A phenylalanine on a beta strand is the most distinctive residue of this site, with hydrophobic neighbours close by and a polar, acidic loop just before it in the chain. The target was a COMM domain-containing protein from the Sinorhizobium/Ensifer group, possibly just one domain of it, and the binder was an antibody Fv.

Target sequence: MNGWNKDGRGSVRVSPVVGWKAATLINNEADVFLRLEFSVNPDNTDVSALQFALTEHQAREISTKLRALADTISSYALQPT

Starting heavy and light chains: VH: QVQLVQSGAEVKKPGSSVKVSCKASGGTFKTLAISWVRQAPGQGLEWMGWIILIVELTNYAQKFQGRVIITADESSNTAYMELNSLKSEDTAVYYCAKGAEEEGPDDVWTYYLEYDIWGQGTMVTVSS VL: DIVLTQTPLSLPVSLGDQASISCRSSQSLLGKYGDNFLHWYLQKPGQSPKLLIYKASNRFSGVPDRFSGSGSGTDFTLKISRVEAEDLGVYFCSQSYSWSSITFGAGTKLELK

Structure prediction before any mutation:
């Protein structure tokens, strides 16, 4: 992926997630709506949001990968220092 | 148990805008999905758009894209529909309607687009 | 857009008659998991629409059992087994197959002969 957003100094822009909401709307294909709230300043004082529509497949695949990464972090955190 | 009460009738000139309110009571406003549907005199029903409050997501019918704005104010438990650049063909009764809903696990909600509760309607007349 | 064609547009009846109203969709309303996204509303004179039947055949809470819905795919029927005076008004079918385009039939006026 060459489309990582950058700040004005060329560093990859990372916005901390500070909140989330989700809902589904039942129709011929159920869509998952995900709202992510994120900080736009380093001190977390300005909050913005984006809403995403995920297909069932996208929701399943993304959640599986995020869970695997969270489990990896937990395993690392339990290692002796 | 949810009730929807709309603002009163309005008379508008072509080219102006109207903002109709829909106040919800008897439930939790934040978890509602509200659609706006209009009915021209002697005619059928026409869907304009919806808002799903918990995710703050709006969607508009293509016919009204660029002219309609659906918003909500949680502090007053009120949803709004604003229609801009009014024409005589916009003369109609405007309804807000609640989609059916189910609470799921972990603060997730499931919404449906069958409308189980309707406001009383707001007549908007556009004439010169 | 999915077009819903209702027939008849006007249905004169006597009280106690059986009434049957058709809604035909320009494309299938049968969803991936077997639900038909077709709903029925009644609008009495001077009132807002009220939900009668959702997902083709499910009677909404408080709706008398003389109302029944049937059909699948493109062809749907609302039946009233014994028409009562409170049943008079305009019946609309509606589809929610796509979350981005909700449409209604033109309506069927149930009225006394």
């Amino acid at each position: 992926m060459n489309g990582w957003n950058k700040d004005g100094r060329g560093s990859v822009r990372v916005s901390p997630v500070v909140g989330w909401k989700a809902a589904t709307l039942i129709n011929n294909e159920a869509d998952v709506f995900l709202r992510l709230e994120f900080s736009v300043n380093p001190d977390n004082t300005d909050v913005s949001a984006l809403q995403f529509a995920l297909t069932e497949h996208q929701a399943r695949e993304i959640s599986t990968k995020l869970r695997a990464l969270a489990d990896t972090i937990s395993s690392y955190a339990l290692q002796p220092t | 148990q949810v009730q929807l009460v709309q603002s009163g009738a309005e008379v508008k000139k072509p080219g102006s805008s109207v903002k109709v309110s829909c106040k919800a009571s008897g439930g939790t406003f934040k978890t509602l999905a509200i659609s706006w549907v209009r009915q021209a005199p002697g005619q059928g029903l026409e869907w304009m758009g919806w808002i799903i409050l918990i995710v703050e997501l709006t969607n508009y019918a293509q016919k009204f894209q660029g002219r309609v704005i659906i918003t909500a104010d949680e502090s007053s438990n009120t949803a709004y529909m604003e229609l801009n650049s009014l024409k005589s063909e916009d003369t109609a009764v405007y309804y807000c309607a609640k989609g059916a809903e189910e609470e799921g696990p972990d603060d997730v909600w499931t919404y449906y687009l069958e409308y189980d509760i309707w406001g009383q309607g707001t007549m908007v007349t556009v004439s010169s | 857009d999915i077009v819903l064609t209702q027939t008849p547009l006007s249905l004169p009846v006597s009280l106690g008659d059986q009434a049957s109203i058709s809604c035909r969709s320009s494309q299938s309303l049968l969803g991936k998991y077997g639900d038909n996204f077709l709903h029925w509303y009644l609008q009495k004179p001077g009132q807002s629409p009220k939900l009668l039947i959702y997902k083709a055949s499910n009677r909404f809470s408080g709706v008398p059992d003389r109302f029944s819905g049937s059909g699948s795919g493109t062809d749907f029927t609302l039946k009233i087994s014994r028409v009562e005076a409170e049943d008079l008004g305009v019946y609309f079918c509606s589809q929610s197959y796509s979350w981005s385009s909700i449409t209604f039939g033109a309506g069927t006026k149930l009225e006394l002969k």

All structures and binding changes here were computed, and none was observed in an experiment. Numbering runs sequentially along each chain, without an antibody scheme. Binder residues are marked heavy or light, and unmarked ones belong to the target.

At the start, heavy CDR-H2 covered Phe33, while CDR-H3 ran alongside Thr24 and Ile26, bonding backbone to backbone. The light chain met the loop from Asn27 to Asp31. Each round was built on, and compared with, the best design so far, called the template.

With heavy p.Ile52Val + p.Val55Asp + p.Glu56Tyr and light p.Lys32His, the binder was expected to bind far less tightly. In the template, heavy Ile52 touched Phe33, heavy Val55 lay against Lys21, Ala22 and Arg35, heavy Glu56 formed a salt bridge with Arg35, and light Lys32 formed one with the target's Glu56. The variant could not be placed reliably, so no single substitution could be blamed.

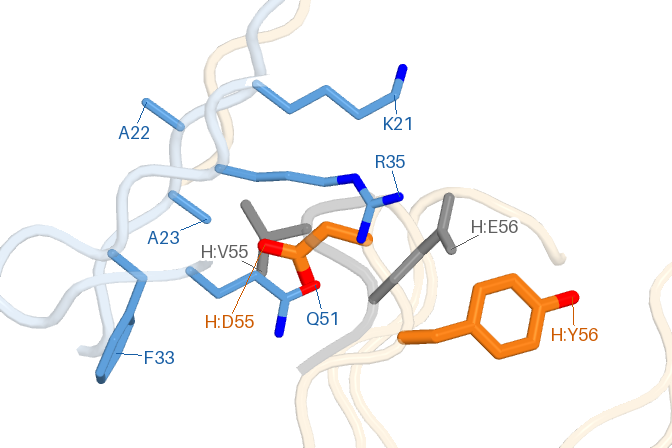
Heavy p.Val55Asp + p.Glu56Tyr near Lys21, Phe33 and Arg35, with old side chains gray, new ones orange and target residues blue. Here and below, any dashes link polar atoms that lie close in one sampled model; the text follows the consensus of the predictions, so the two can differ.

The thing to know about heavy p.Ile54Ser is that it left the predicted interaction about the same. This CDR-H2 isoleucine only grazed Lys21, Ala23 and Arg35, and serine still brushed Lys21 and Ala23. Neighbouring contacts shifted, but the larger side chain apparently contributed little. The template was kept.

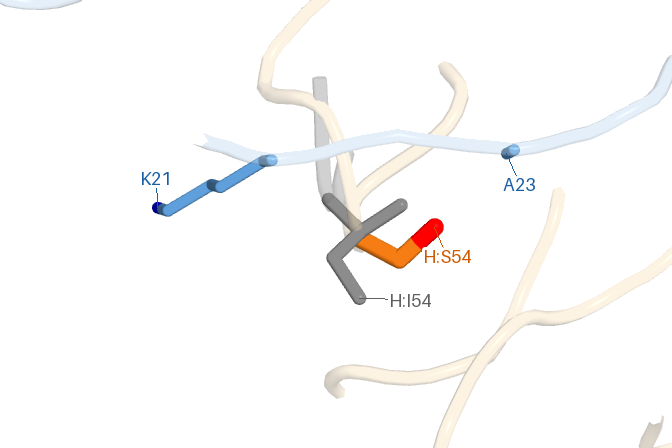
Heavy p.Ile54Ser beside Lys21 and Ala23.

Variant heavy p.Val55Ile + p.Leu57Ala + p.Trp109Tyr + p.Leu113Phe was predicted to be strongly affinity-lowering. Heavy Tyr109 kept the backbone bond to Thr24, heavy Phe113 still met Leu25, and heavy Ile55 reached Ala23 and Phe33 while losing Arg35 and Gln51. Heavy Ala57, however, gave up the leucine's hold on Phe33 and Gln51, and heavy Ile52 slipped off Phe33. Poorer cover of that ring is a plausible cause, though no substitution was isolated.

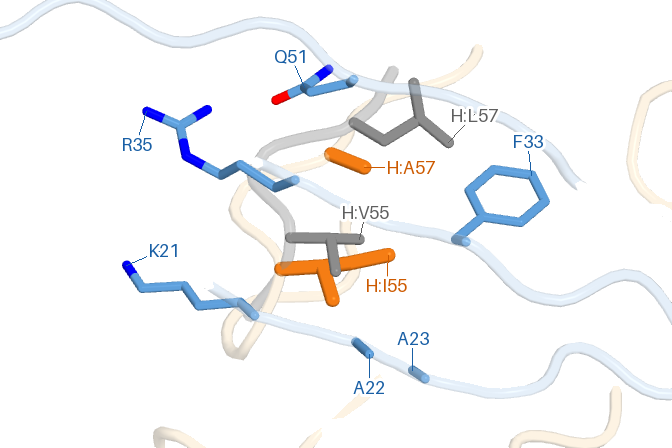
Heavy p.Val55Ile + p.Leu57Ala near Ala23, Phe33, Arg35 and Gln51.

The computed verdict on heavy p.Leu57Trp was reduced binding. Tryptophan still touched Phe33 but traded Gln51 for Ala53. Heavy Trp50 lost Phe33, and heavy Val55 and Glu56 lost their backbone hydrogen bonds to Gln51. The indole was probably too bulky to fit without displacing its neighbours.

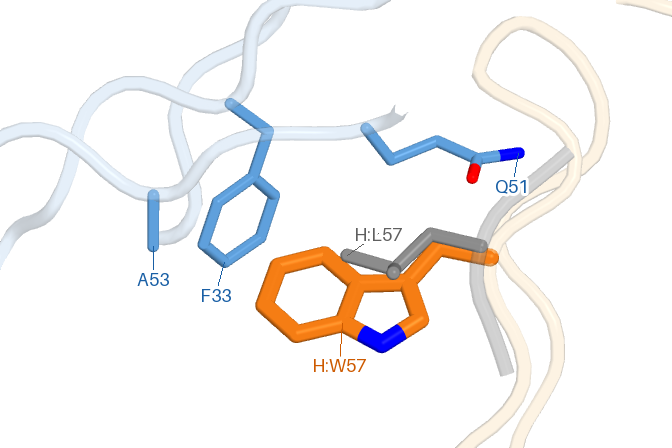
Heavy p.Leu57Trp with Phe33, Gln51 and Ala53.

With heavy p.Tyr111Ile + p.Tyr112His and light p.Gly31Tyr + p.Tyr33Met, the binder was expected to bind much less tightly. Heavy Tyr111 had rested on Ala23 and paired its backbone with Thr24 and Ile26, while heavy Tyr112 leaned on Ile26. In CDR-L1, light Gly31 had skimmed Asn28 and light Tyr33 had hydrogen-bonded to the target's Glu56. No trustworthy complex emerged to show which change mattered.

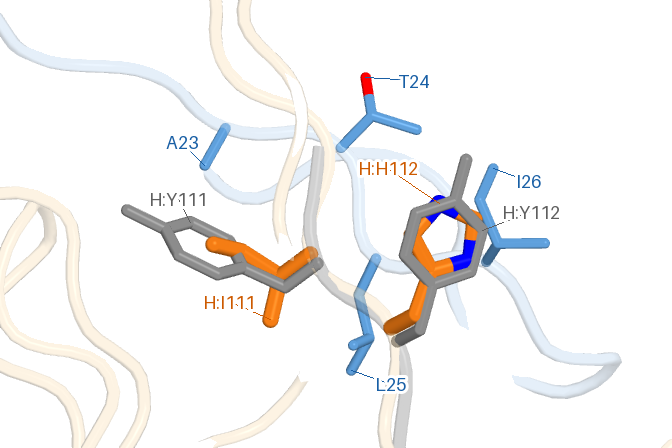
Heavy p.Tyr111Ile + p.Tyr112His along Ala23, Thr24, Leu25 and Ile26.

The thing to know about light p.Lys55Tyr is that it left modelled binding essentially alone. Both side chains at this CDR-L2 position made only glancing contact with Ile26, probably too little for their chemistry to matter. Some extra heavy-chain packing appeared, but the template stayed.

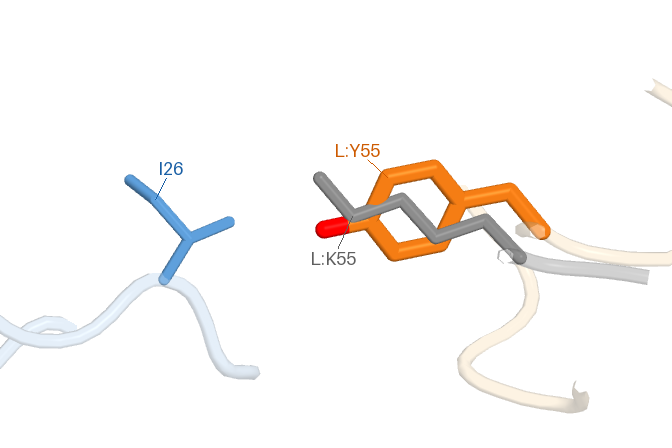
Light p.Lys55Tyr near Ile26.

Variant heavy p.Ile54Leu + p.Val55Ser + p.Leu57Phe + p.Tyr111Phe was annotated as sharply lowering predicted affinity. It altered the marginal heavy Ile54, the packing residues heavy Val55 and Leu57, and the strand-pairing heavy Tyr111 together. Its placement was too uncertain to read contacts from. A polar residue at heavy 55 or a ring at heavy 57 may have unsettled CDR-H2, but that is conjecture.

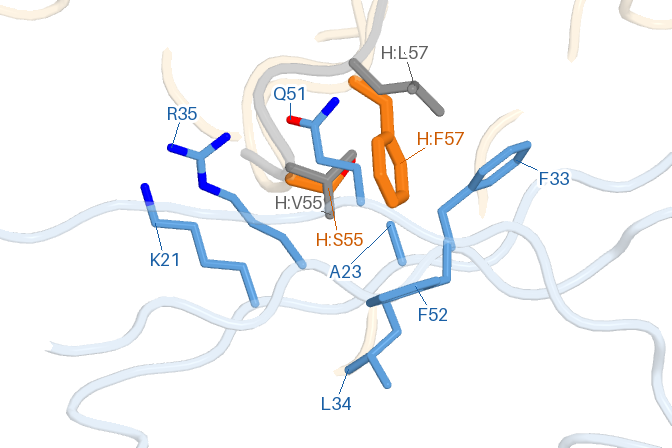
Heavy p.Val55Ser + p.Leu57Phe near Lys21, Phe33, Arg35 and Gln51.

The predicted verdict on heavy p.Asp107Pro was roughly unchanged binding. The aspartate in CDR-H3 hardly reached Ala22, whereas proline lay against Trp20 and Lys21 and bonded to Ala22 through its backbone. Heavy Trp109 also gained a backbone bond to Ala22. The contacts do not explain why this longer pairing brought no benefit, and it was not carried forward.

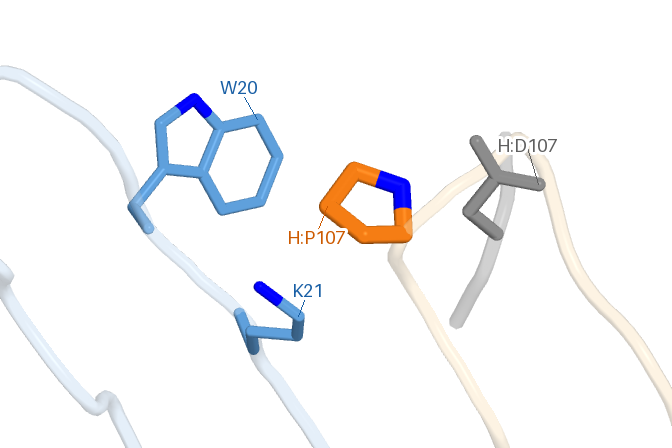
Heavy p.Asp107Pro beside Trp20 and Lys21.

With light p.Trp99Arg, the binder was expected to bind more tightly. The CDR-L3 tryptophan had packed against Leu25, Asp31 and Phe33 and hydrogen-bonded to Asp31. Arginine kept Leu25 and Phe33, formed a salt bridge with Asp31 and added a backbone hydrogen bond to Glu29, which light Ser98 now also engaged. Arginine likely suited this boundary because its aliphatic stem can lie on hydrophobic residues while its charged tip meets the acidic loop. This became the template.

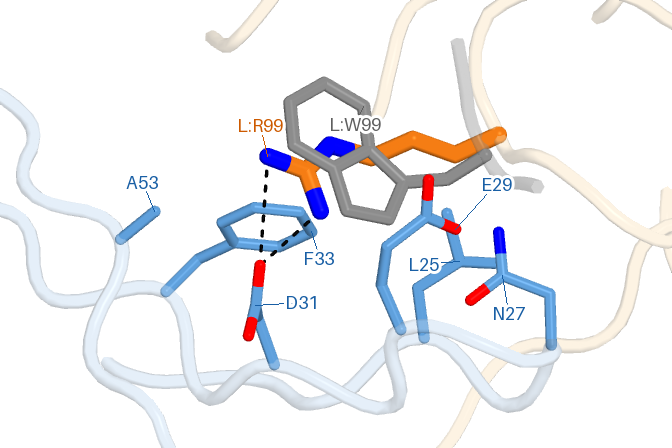
Light p.Trp99Arg among Leu25, Glu29, Asp31 and Phe33.

The thing to know about heavy p.Leu57Ile is that it made little difference to the predicted interaction. In the new template the leucine touched just Phe33, and isoleucine reached Gln51 as well. Aliphatic side chains of this size seemed interchangeable, and leucine was retained.

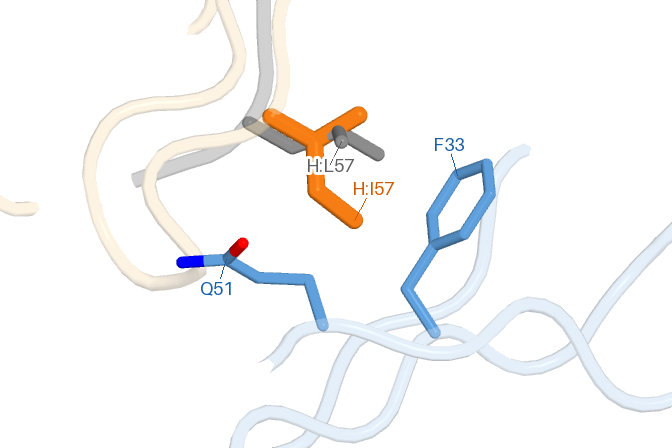
Heavy p.Leu57Ile with Phe33 and Gln51.

Variant heavy p.Tyr111Arg with light p.Lys32Thr + p.Ser96Gly + p.Arg99Tyr was computed to be affinity-lowering. Light Thr32 kept the backbone bond that the lysine now made to Asn28, and light Gly96 stayed as marginal to Asn27 as the serine had been. Light Tyr99 still touched the loop and Phe33, but lost Leu25 and replaced the Asp31 salt bridge with a hydrogen bond. Heavy Arg111 kept its bond to Ile26 but lost Ala23 and Thr24, and heavy Trp109 and Thr110 also let go of Thr24. The missing charge pair, the frayed strand pairing or both could have been responsible.

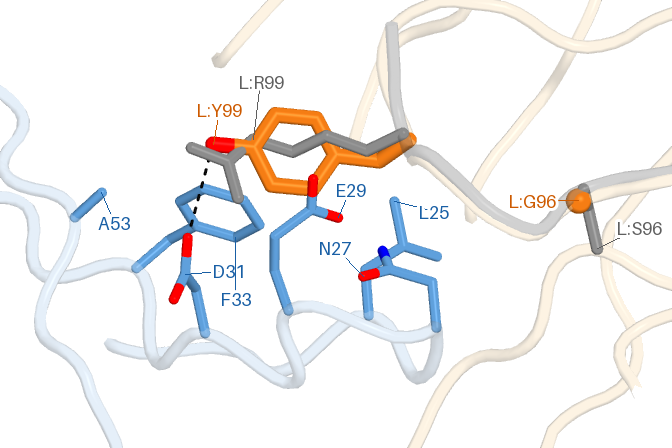
Light p.Arg99Tyr + p.Ser96Gly near Leu25, Asn27, Asp31 and Phe33.

The modelled verdict on heavy p.Tyr112Trp was about the same binding. Either ring rested on Ile26, and the larger one found no new partner, so the template stood.

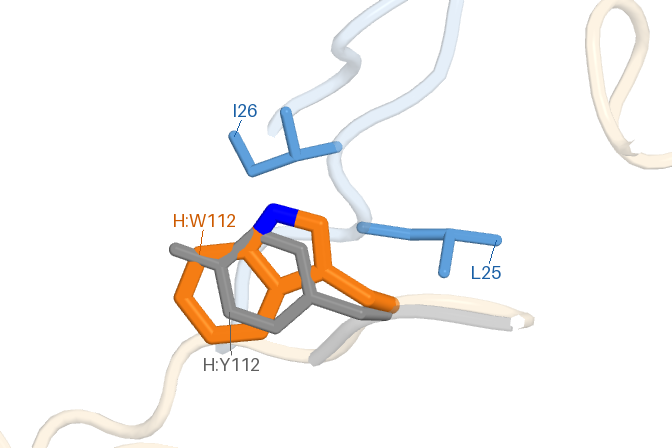
Heavy p.Tyr112Trp beside Leu25 and Ile26.

With heavy p.Glu56Asp + p.Leu57Ile + p.Asp107Gly and light p.Tyr33Lys, the binder was expected to bind about as tightly. Heavy Asp56 kept the Arg35 salt bridge and no longer sat near the like-charged Glu37, but lost its packing on Arg35. Light Lys33 turned a hydrogen bond with the target's Glu56 into a salt bridge. Heavy Ile57 added Gln51, heavy 107 remained free of the target, and light Arg99 lost Phe33. The changes may have cancelled or each been minor, and none was adopted.

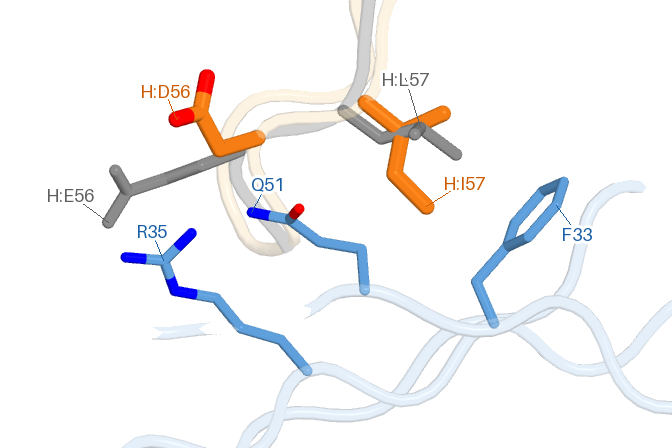
Heavy p.Glu56Asp + p.Leu57Ile near Phe33, Arg35 and Gln51.

The thing to know about heavy p.Leu57Arg is that it weakened the predicted interaction. Arginine still touched Phe33 but gained no salt bridge, and across the interface light Lys32 and Ser98 lost their bonds to Asn28 and Glu29. Unlike light 99, this position apparently offered no acidic partner to pay for a charge beside a hydrophobic ring.

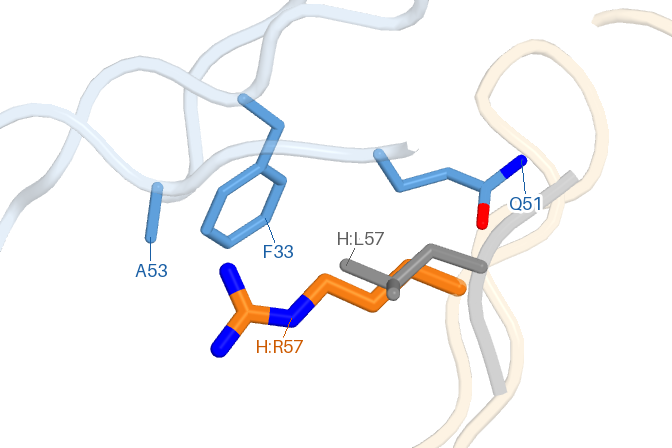
Heavy p.Leu57Arg with Phe33, Gln51 and Ala53.

Variant heavy p.Glu56Lys + p.Leu57Ile + p.Glu101Gln + p.Val108Leu was annotated as enhancing predicted affinity, and it became the template. Heavy Leu108 reached Ala22, where valine had made no lasting contact, and heavy Ile57 added Gln51. Heavy 101 stayed off the target, and heavy Thr110 lost Thr24. Heavy Lys56 still packed on Arg35, but exchanged the salt bridge for a nearby like charge, leaving behind the clash of charges with Glu37. The isoleucine alone had been neutral, so the new Ala22 packing or the loss of negative charge may have helped, though neither was tested separately.

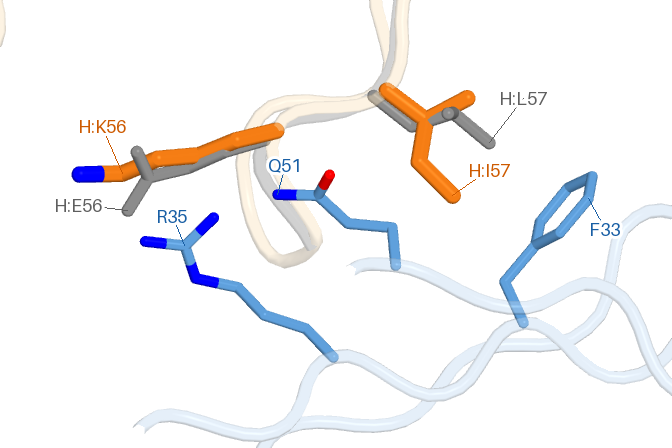
Heavy p.Glu56Lys + p.Leu57Ile near Phe33, Arg35 and Gln51.

The computed verdict on heavy p.Leu53Ile was essentially unchanged binding. Neither side chain at this CDR-H2 position stayed in touch with the target, and the template was kept.

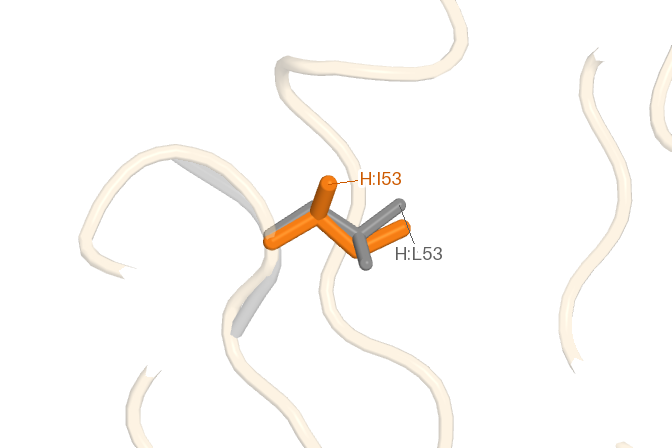
Heavy p.Leu53Ile, with no target residue close enough to draw.

With heavy p.Asp107Arg, the binder was expected to bind about as tightly as before. Neither residue held a persistent target contact, which probably explains why reversing the charge did so little. Light Arg99 lost Phe33, and the substitution was not adopted.

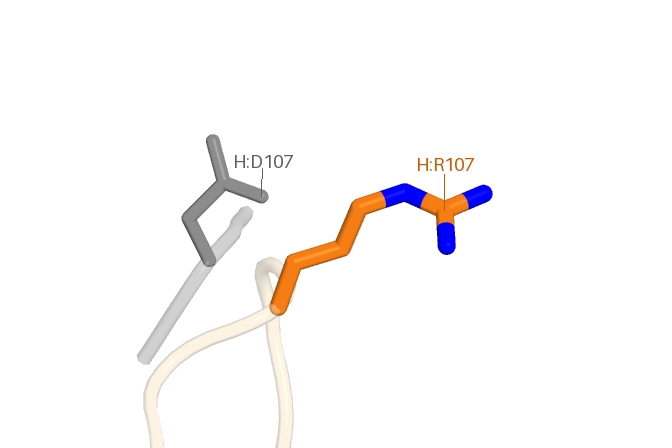
Heavy p.Asp107Arg, with no target residue near enough to show.

The best design overall therefore carried light p.Trp99Arg and heavy p.Glu56Lys + p.Leu57Ile + p.Glu101Gln + p.Val108Leu. It was predicted to bind far better than the starting design, with a confidently modelled interface.

Final heavy and light chains: VH: QVQLVQSGAEVKKPGSSVKVSCKASGGTFKTLAISWVRQAPGQGLEWMGWIILIVKITNYAQKFQGRVIITADESSNTAYMELNSLKSEDTAVYYCAKGAQEEGPDDLWTYYLEYDIWGQGTMVTVSS VL: DIVLTQTPLSLPVSLGDQASISCRSSQSLLGKYGDNFLHWYLQKPGQSPKLLIYKASNRFSGVPDRFSGSGSGTDFTLKISRVEAEDLGVYFCSQSYSRSSITFGAGTKLELK

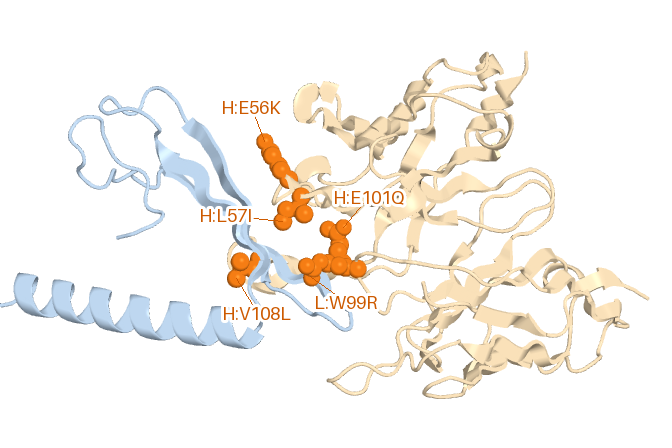
The final complex, with the target pale blue, the binder pale orange and side chains that differ from the start as orange spheres.

For this target, the predictions favored hydrophobic cover over Leu25 and Phe33, supplied by heavy Trp50, Ile52, Val55 and Leu113, with leucine or isoleucine at heavy 57. They favored keeping the backbones of heavy Trp109 and Tyr111 paired with Thr24 and Ile26, and an aromatic residue at heavy 112 against Ile26. At the polar loop, the best design used light Phe37 and Tyr97 around Asn28, and the clearest single gain came from arginine at light 99, spanning the hydrophobic patch and Asp31. Leucine at heavy 108 and lysine at heavy 56 were supported only as part of a combination, although they showed that the Arg35 salt bridge was dispensable. Heavy 53, 54 and 107 and light 55 tolerated the changes tried. The predictions argued against tryptophan or arginine at heavy 57 and, less specifically, against combinations that replaced heavy Val55 or Tyr111, all of which fared worse than their templates.